# Substitutions in a nanobody against a bacterial NIPSNAP domain-containing protein

Target, a bacterial NIPSNAP domain-containing protein (possibly a single domain of it): MAKEYQLRMYDVAEGKMDDFLAIFPAVVEARRSVGFDVVGVWTIPEENKFVWIVSTEAPGGIDALADAYHASPLRAAIHPEPASFLDKIETVSMQAVAF

Starting nanobody, numbered sequentially along the chain: QVQLVESGGGLVQPGGSLRLSCVASGFTLSSYEMNWFRQAPGKEREFVAGVGSTSGYTYYADSVKGRFTVSRDDAKNTVYLQMNSLKPEDTGVYYCKRLGSGSLPYLWGQGTQVTVSS

Predicted structure:
Amino acid sequence: MAKEYQLRMYDVAEGKMDDFLAIFPAVVEARRSVGFDVVGVWTIPEENKFVWIVSTEAPGGIDALADAYHASPLRAAIHPEPASFLDKIETVSMQAVAF
Amino acid sequence: QVQLVESGGGLVQPGGSLRLSCVASGFTLSSYEMNWFRQAPGKEREFVAGVGSTSGYTYYADSVKGRFTVSRDDAKNTVYLQMNSLKPEDTGVYYCKRLGSGSLPYLWGQGTQVTVSS
């Protein structure tokens, strides 16, 4: 199966970056538990943004794994809710470029 | 023109139920992650529940899990919050929030008052 990639871009609510970063390792654990690879994670401090890339070779791709993630016990155990710290969520499918 | 209007609040006794509605106008709800927040007197707004844009996944603050249910009906451009087993600490103004996407910023509704008193 071809590897699928997704760029995830968040605007973090004013004053909430430290709170978000504190719970993000649990998000990574939950994502990995259902088969996501986490390619990289960054902040853009000047814009109060958080950016990360996930990938998978699993059948059904990113969408199937996202469904599994949202249904998983590890996701359910995350407190506080990660989305509560965010003002914007944007995801974009990406294609790898060979070089 | 682009707005969110909450309704369904009111006065209810502990243990009672209410169903809140949040109607979107000026945009199509289906593309957006939607949240409910509440604000008690003297406190900051706090997260209550959310529903995702694509799969419709839901998530909740620990204080409301098992009692509240968030849902969306994209055909009616509406998000709902079913609140059961209400407690006095659930008292506050409930707001729906549309998270931003692309070039569009986040959007708050006007709020609806929920009062739970014995």

Every structure and binding outcome here is predicted by computation, not measured.

## Variant 1

Note re p.Tyr59Glu/p.Lys97Ala/p.Leu104Ile: it sharply weakens predicted affinity, leaving no reliable pose. In the parent, here the starting design, CDR2 Tyr59 rests on target Glu81 and Ala83. CDR3 Lys97 salt-bridges to target Asp87 and hydrogen-bonds to the target's Leu86 backbone, while CDR3 Leu104 only grazes target Lys88. Adding an acid near Glu81 and removing the salt bridge are both plausible costs. The parent stays.

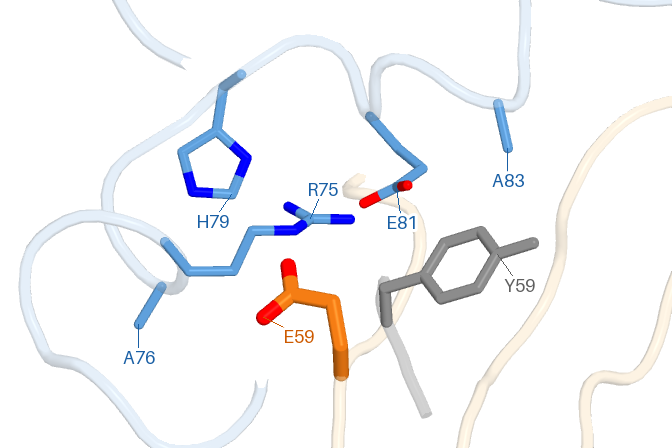
Binder p.Tyr59Glu near target Glu81 and Ala83, with the old side chain gray, the new one orange and target residues blue. In every panel, a dashed line is a polar contact in that particular model; the text counts only contacts that most of the models share.

## Variant 2

According to the structural model, p.Tyr57Leu/p.Tyr59Lys/p.Lys97Phe greatly decreases binding, and placement becomes uncertain. CDR2 loses both the Tyr57 ring, which lies against target His70, and the Tyr59 ring. Lysine might complement target Glu81, but any benefit apparently fails to offset losing the rings and Lys97's charge. The parent is kept.

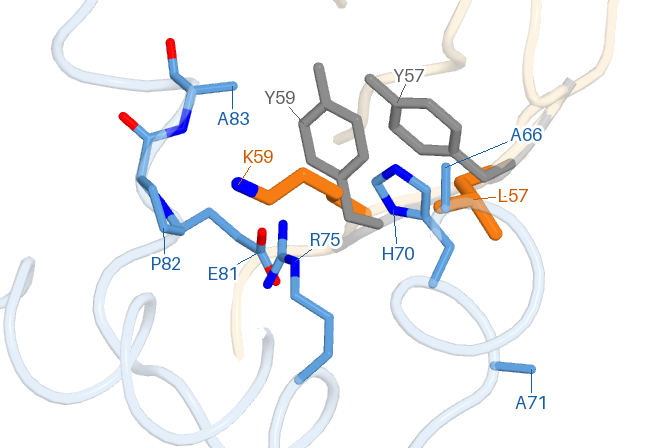
Binder p.Tyr57Leu/p.Tyr59Lys laid onto the parent's pose, near target His70 and Glu81.

## Variant 3

Swap in p.Tyr57Val/p.Ser103Ile and the nanobody ends up a weaker predicted binder. Val57 still meets target His70, though with less surface to offer, and CDR3 position 103 still only brushes target Lys88. Binder Tyr59 trades target Ala83 for packing on target Arg75 and a hydrogen bond to His70. Binder Glu33 now sits near target Glu81, a like-charge pairing that may contribute to the loss. Neither substitution is retained.

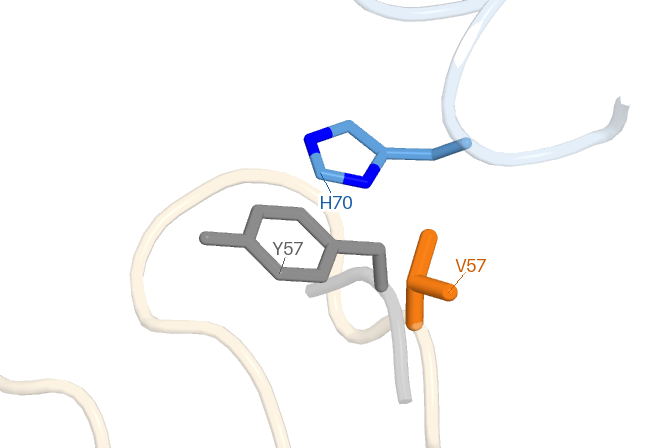
Binder p.Tyr57Val beside target His70.

## Variant 4

Note re p.Glu33Gln/p.Gly100Glu/p.Leu104Lys: predicted affinity drops steeply, with no dependable pose. The parent's CDR1 Glu33 and CDR3 Leu104 make only glancing contact, but CDR3 Gly100 hydrogen-bonds backbone to backbone with Asp87 on a target strand. Glutamate there could crowd the pairing and repel the aspartate. The parent stands.

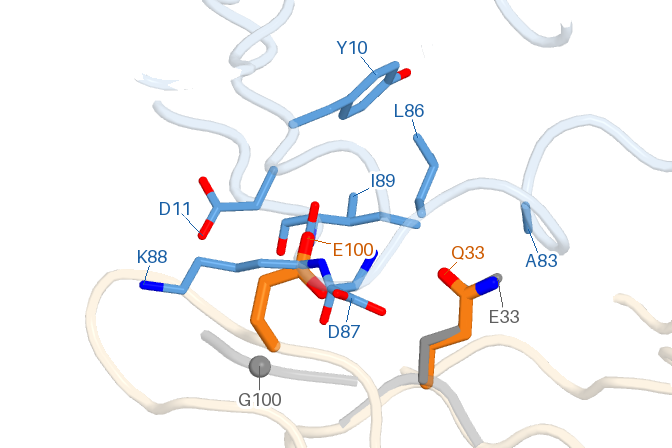
Binder p.Glu33Gln/p.Gly100Glu laid onto the parent's pose, near target Ala83, Asp87 and Ile89.

## Variant 5

According to the structural model, p.Ser55Ala/p.Ser101Thr/p.Tyr106Ala leaves binding about the same. CDR2 position 55 loses a faint contact with target Asp67, and CDR3 Thr101 skims target Ile89 as well as Lys88. CDR3 Ala106 rests on target Asp87 as tyrosine did, suggesting that this ring is dispensable. In the binder's framework, Phe37 gains packing on target Ser84 and Glu44 a salt bridge to target Lys16, without net benefit. The parent is unchanged.

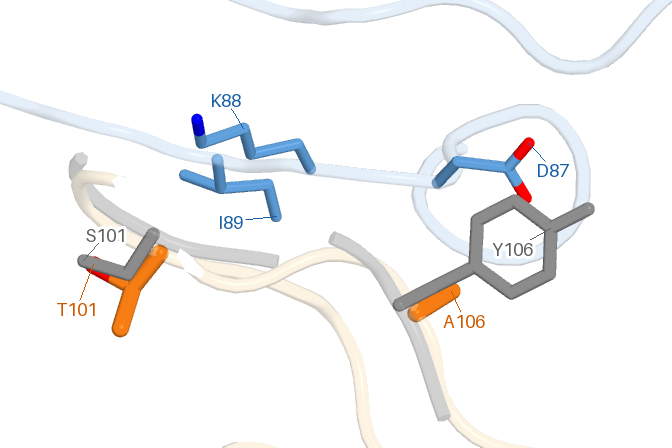
Binder p.Ser101Thr/p.Tyr106Ala beside target Asp87, Lys88 and Ile89.

## Variant 6

Swap in p.Ser55Tyr/p.Leu99Asn and the nanobody is expected to bind far more weakly, with no convincing placement. The parent's CDR3 Leu99 lies against target Asp87 and Ile89, and polar asparagine is probably a poor partner for that isoleucine. Tyrosine also adds considerable bulk where binder Ser55 just reaches target Asp67. Both substitutions are dropped.

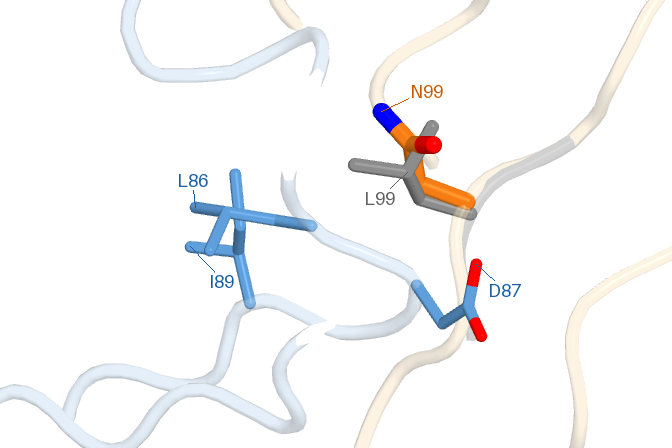
Binder p.Leu99Asn laid onto the parent's pose, near target Asp87 and Ile89.

## Variant 7

Note re p.Tyr57Gln/p.Tyr59Asp/p.Tyr106Phe: it greatly weakens predicted affinity, and no trustworthy pose emerges. Smaller polar groups replace the CDR2 rings that cover target His70, Glu81 and Ala83, and binder Asp59 could repel Glu81. Binder position 106, next to target Asp87, loses only a hydroxyl, though its share of the loss is unknown. The parent remains.

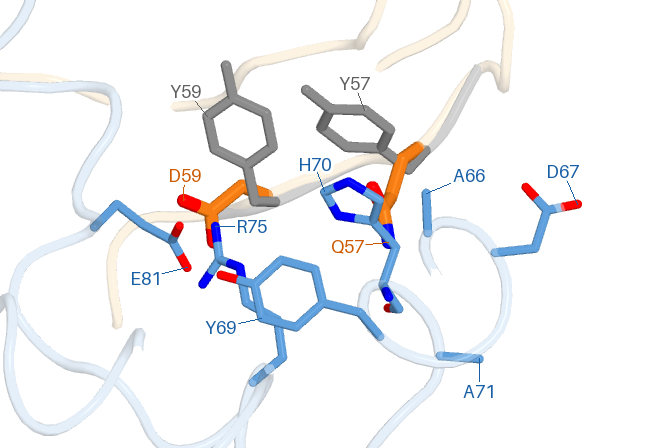
Binder p.Tyr57Gln/p.Tyr59Asp laid onto the parent's pose, near target His70 and Glu81.

## Variant 8

According to the structural model, p.Tyr59Ile/p.Leu99Met/p.Gly102Ser decreases binding severely and leaves the pose unresolved. Binder positions 59 and 99 keep hydrophobic side chains, so that property alone may not be enough. The parent's CDR3 Gly102 hydrogen-bonds through its backbone to target Lys88, and serine could restrict the loop's shape there. Nothing carries forward.

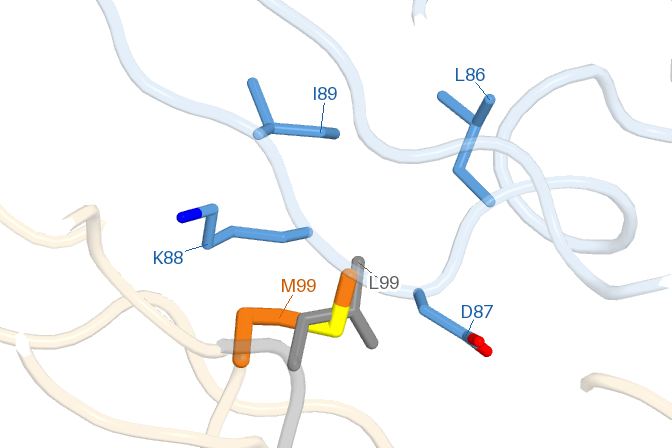
Binder p.Leu99Met near target Asp87, Lys88 and Ile89.

## Variant 9

Swap in p.Leu99Val/p.Tyr106Phe and the nanobody becomes a much weaker predicted binder, without a credible pose. Valine may be too short to reproduce binder Leu99's packing on target Asp87 and Ile89. Binder Phe106 keeps a ring where alanine was tolerated in variant 5. The contacts do not explain so large a loss from such conservative changes. The parent stays.

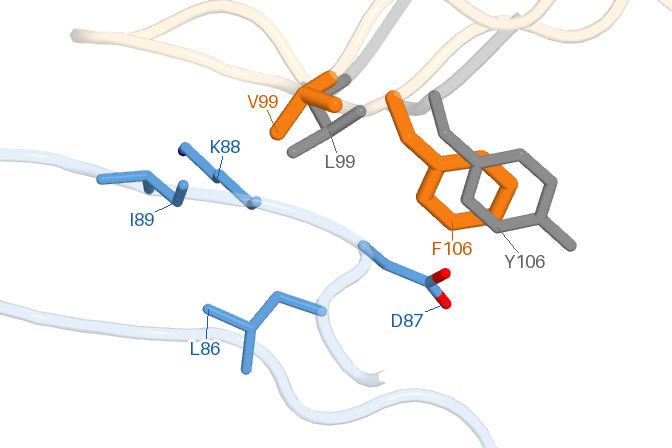
Binder p.Leu99Val/p.Tyr106Phe near target Asp87 and Ile89.

## Variant 10

Note re p.Ser55Lys/p.Leu99Ile/p.Tyr106Ala: it improves predicted affinity. Where serine hardly reached the target helix, binder Lys55 packs against Asp67 and forms a salt bridge with it. Binder Ile99 keeps target Ile89 and exchanges Asp87 for its neighbor Lys88, while binder Ala106 still meets Asp87. Charge pairing and a better fit along the strand are both plausible, and neither is isolated. This variant becomes the parent.

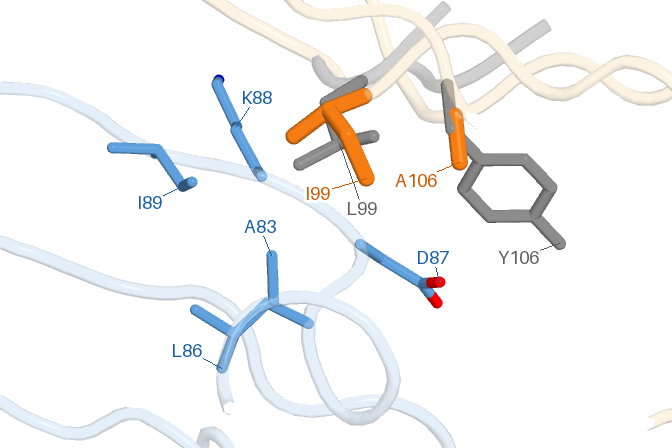
Binder p.Leu99Ile/p.Tyr106Ala beside target Asp87, Lys88 and Ile89.

## Variant 11

According to the structural model, p.Ile99Glu/p.Ser103Arg/p.Leu104Phe strongly decreases binding, with no settled pose. Glutamate puts a charge where binder Ile99 covers target Lys88 and Ile89, probably spoiling nonpolar packing. Binder positions 103 and 104 only graze Lys88 in the parent, but both grow bulkier, and arginine could repel that lysine. Variant 10 remains the parent.

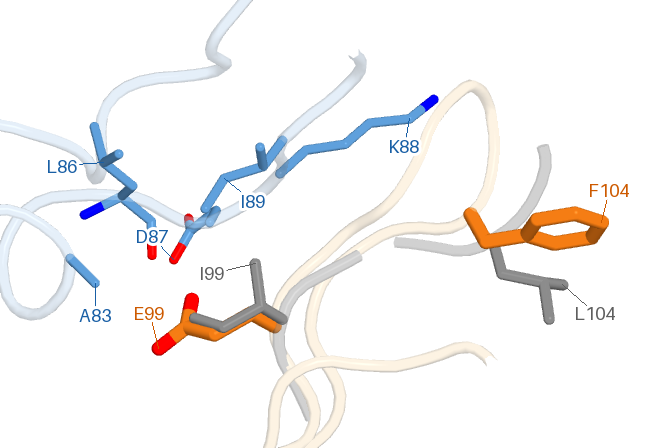
Binder p.Ile99Glu/p.Leu104Phe laid onto the parent's pose, near target Asp87, Lys88 and Ile89.

## Variant 12

Swap in p.Tyr57Asn/p.Gly100Glu and predicted binding ends up far weaker, with placement in doubt. In this parent, binder Gly100 pairs with the backbone of both target Asp87 and Ile89, a close approach that may leave little room for a side chain. Asparagine also removes the binder's ring from target His70. Both substitutions are discarded.

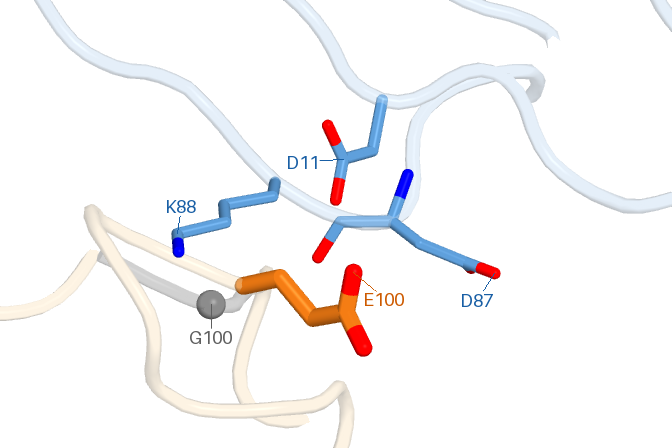
Binder p.Gly100Glu laid onto the parent's pose, near target Asp11, Asp87 and Lys88.

## Variant 13

Note re p.Ile99Leu/p.Gly100Glu: it markedly weakens predicted affinity, again without a reliable pose. Leucine at binder position 99 was compatible with a pose in the starting design, so suspicion falls mainly on binder Glu100. Its bulk or charge probably disrupts backbone pairing with the target strand. The parent is kept.

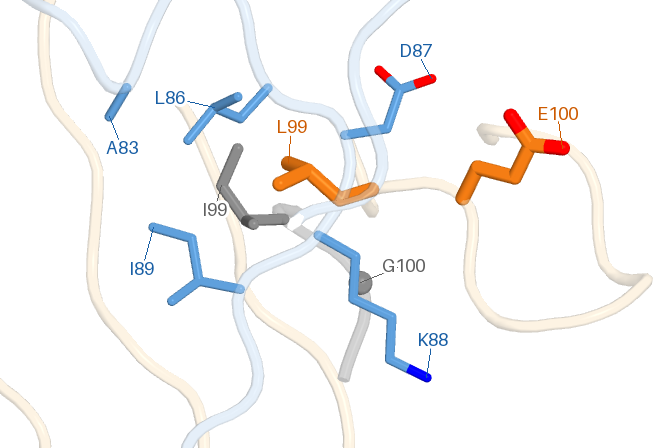
Binder p.Ile99Leu/p.Gly100Glu near target Asp87, Lys88 and Ile89.

## Variant 14

According to the structural model, p.Tyr59Asn/p.Gly102Gln decreases binding. Binder Asn59 still touches target Glu81, and binder Gln102 preserves glycine's backbone hydrogen bonds to target Lys88 and Glu90. With these contacts intact, the cause is unclear. The smaller surface at position 59 may matter, as may binder Glu33 approaching Glu81, as it did in variant 3. The parent stands.

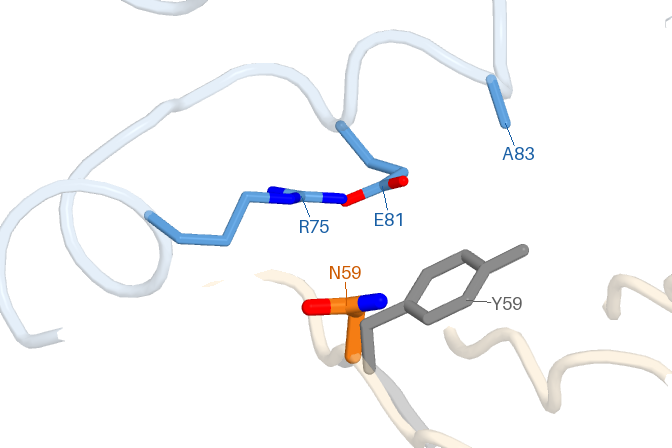
Binder p.Tyr59Asn near target Arg75, Glu81 and Ala83.

## Variant 15

Swap in p.Leu104Ala/p.Ala106Lys and the nanobody ends up a stronger predicted binder. Binder Lys106 keeps alanine's packing on target Asp87 and adds a salt bridge, giving that acid another positive partner alongside binder Lys97. Binder Ala104 only brushes target Lys88, as leucine did. The salt bridge is the likelier explanation, although the substitutions are not tested separately. Both enter the new parent.

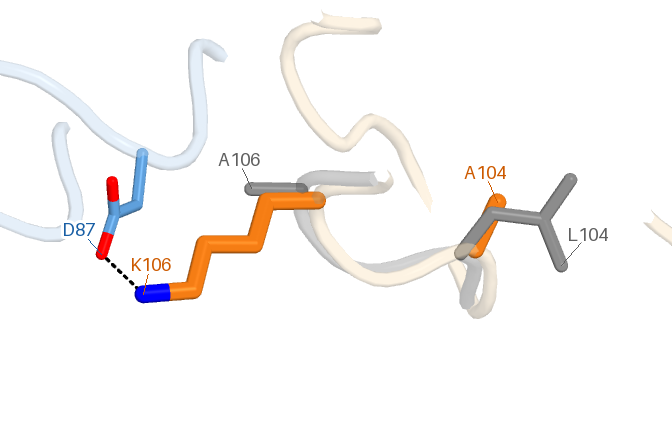
Binder p.Leu104Ala/p.Ala106Lys near target Asp87.

## Variant 16

Note re p.Lys55Tyr/p.Gly102His/p.Lys106His: predicted affinity falls sharply, and the pose becomes uncertain. Tyrosine and mostly neutral histidine are unlikely to replace the binder's salt bridges from Lys55 to target Asp67 and from Lys106 to target Asp87. Binder His102 also adds a ring where glycine's backbone meets target Lys88 and Glu90. Variant 15 remains the parent.

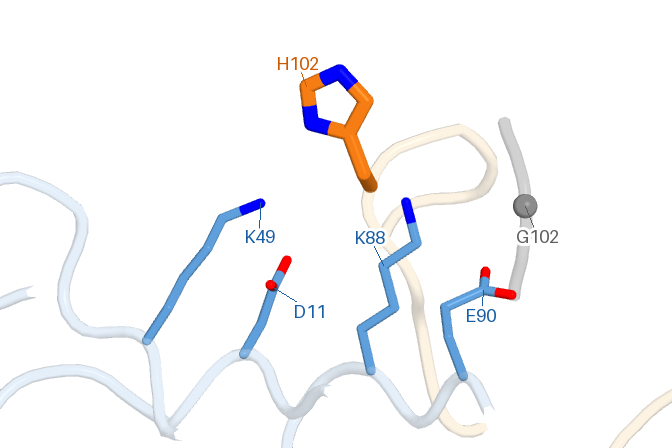
Binder p.Gly102His laid onto the parent's pose, near target Lys88 and Glu90.

## Variant 17

According to the structural model, p.Glu33Ile/p.Gly100Arg/p.Ser101His greatly decreases binding, leaving no dependable placement. The parent's Glu33 lightly touches target Ala83 and Ile89, and its Ser101 skims target Lys88 to Glu90. Arginine at binder position 100 fares as poorly as glutamate despite the opposite charge, suggesting that size is the problem, though other substitutions accompany it. None is retained.

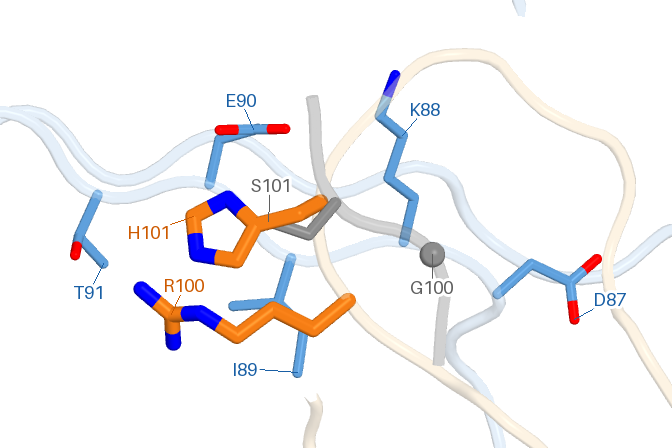
Binder p.Gly100Arg/p.Ser101His laid onto the parent's pose, along target Asp87 to Thr91.

## Variant 18

Swap in p.Glu33Asp/p.Gly52Glu and the nanobody is predicted to bind more strongly. The shorter CDR1 Asp33 loses a faint contact with target Ala83 and still grazes Ile89, while CDR2 position 52 has no consistent target contact before or after. The gains appear elsewhere: binder Lys55 adds a salt bridge to target Asp63, and binder Tyr57 hydrogen-bonds to the target's Asp67 backbone. The effect may therefore be indirect, through how CDR2 sits on the helix. This variant becomes the parent.

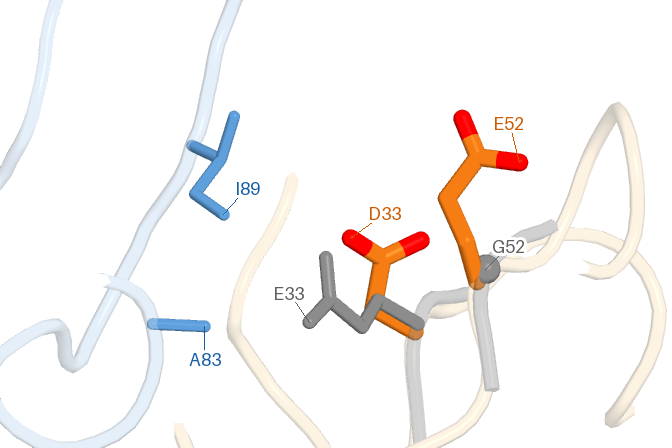
Binder p.Glu33Asp/p.Gly52Glu with target Ala83 and Ile89.

## Variant 19

Note re p.Tyr57Val/p.Gly102Pro: it greatly weakens predicted affinity. Binder Val57 still meets target His70 but loses tyrosine's hydrogen bonds to target Asp67. Binder Pro102 rests against target Lys88 and Glu90 without glycine's backbone hydrogen bonds, consistent with proline's rigid ring and missing amide hydrogen. Both losses probably contribute, and the parent stays.

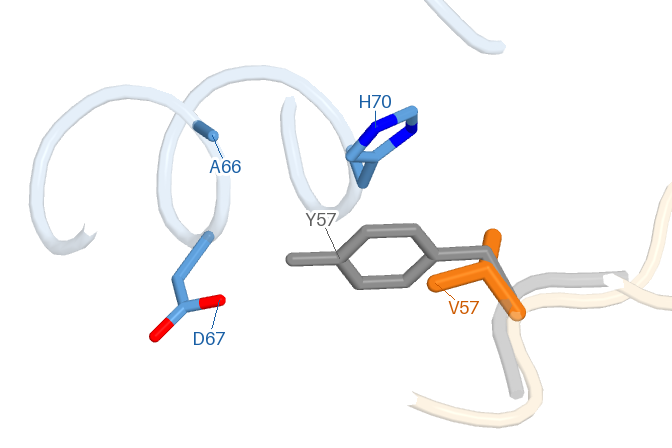
Binder p.Tyr57Val near target Ala66, Asp67 and His70.

## The final design

Variant 18 is the best overall, with a confidently modelled interface and far stronger predicted binding than the start. Relative to that start, it carries p.Glu33Asp/p.Gly52Glu/p.Ser55Lys/p.Leu99Ile/p.Leu104Ala/p.Tyr106Lys.

Final sequence: QVQLVESGGGLVQPGGSLRLSCVASGFTLSSYDMNWFRQAPGKEREFVAGVESTKGYTYYADSVKGRFTVSRDDAKNTVYLQMNSLKPEDTGVYYCKRIGSGSAPKLWGQGTQVTVSS

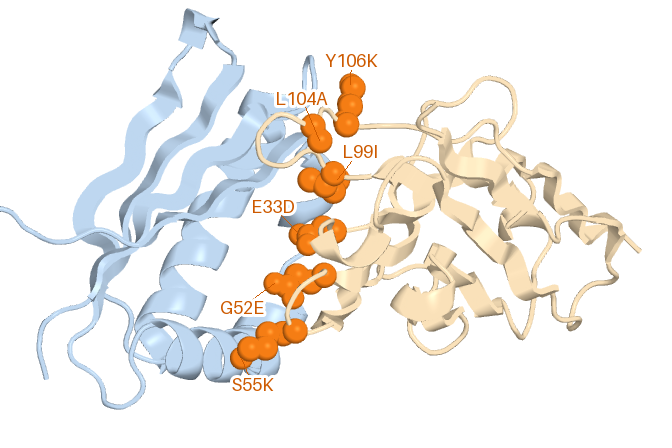
The whole final complex, with the target pale blue, the binder pale orange and side chains that differ from the start as orange spheres.

## What this target wants from a binder

Along the target's Asp87 to Glu90 strand, the predictions favor a CDR3 that hydrogen-bonds through its backbone at Gly100 and Gly102. They favor binder Ile99 against target Lys88 and Ile89, and lysines at binder positions 97 and 106 to pair with target Asp87.

In CDR2, they favor a long, positive Lys55 reaching target Asp63 and Asp67. Binder Tyr57 and Tyr59 supply both rings and hydrogen bonds, the first to target Asp67 and His70, the second to target His70 with further packing on Arg75 and Glu81. Binder Asp33 and Glu52 are favored as a pair, probably indirectly. The framework completes the modelled interface, with Phe37 and Phe47 on target Ser84, Glu44 paired with target Lys16, and Asp62 against target His79.

The predictions disfavor replacing either CDR2 tyrosine or either of those CDR3 glycines, removing the lysines that meet target acids, placing polar residues at binder position 99, and bringing a binder acid close to target Glu81. Every variant combines substitutions, so each single-position preference remains an inference.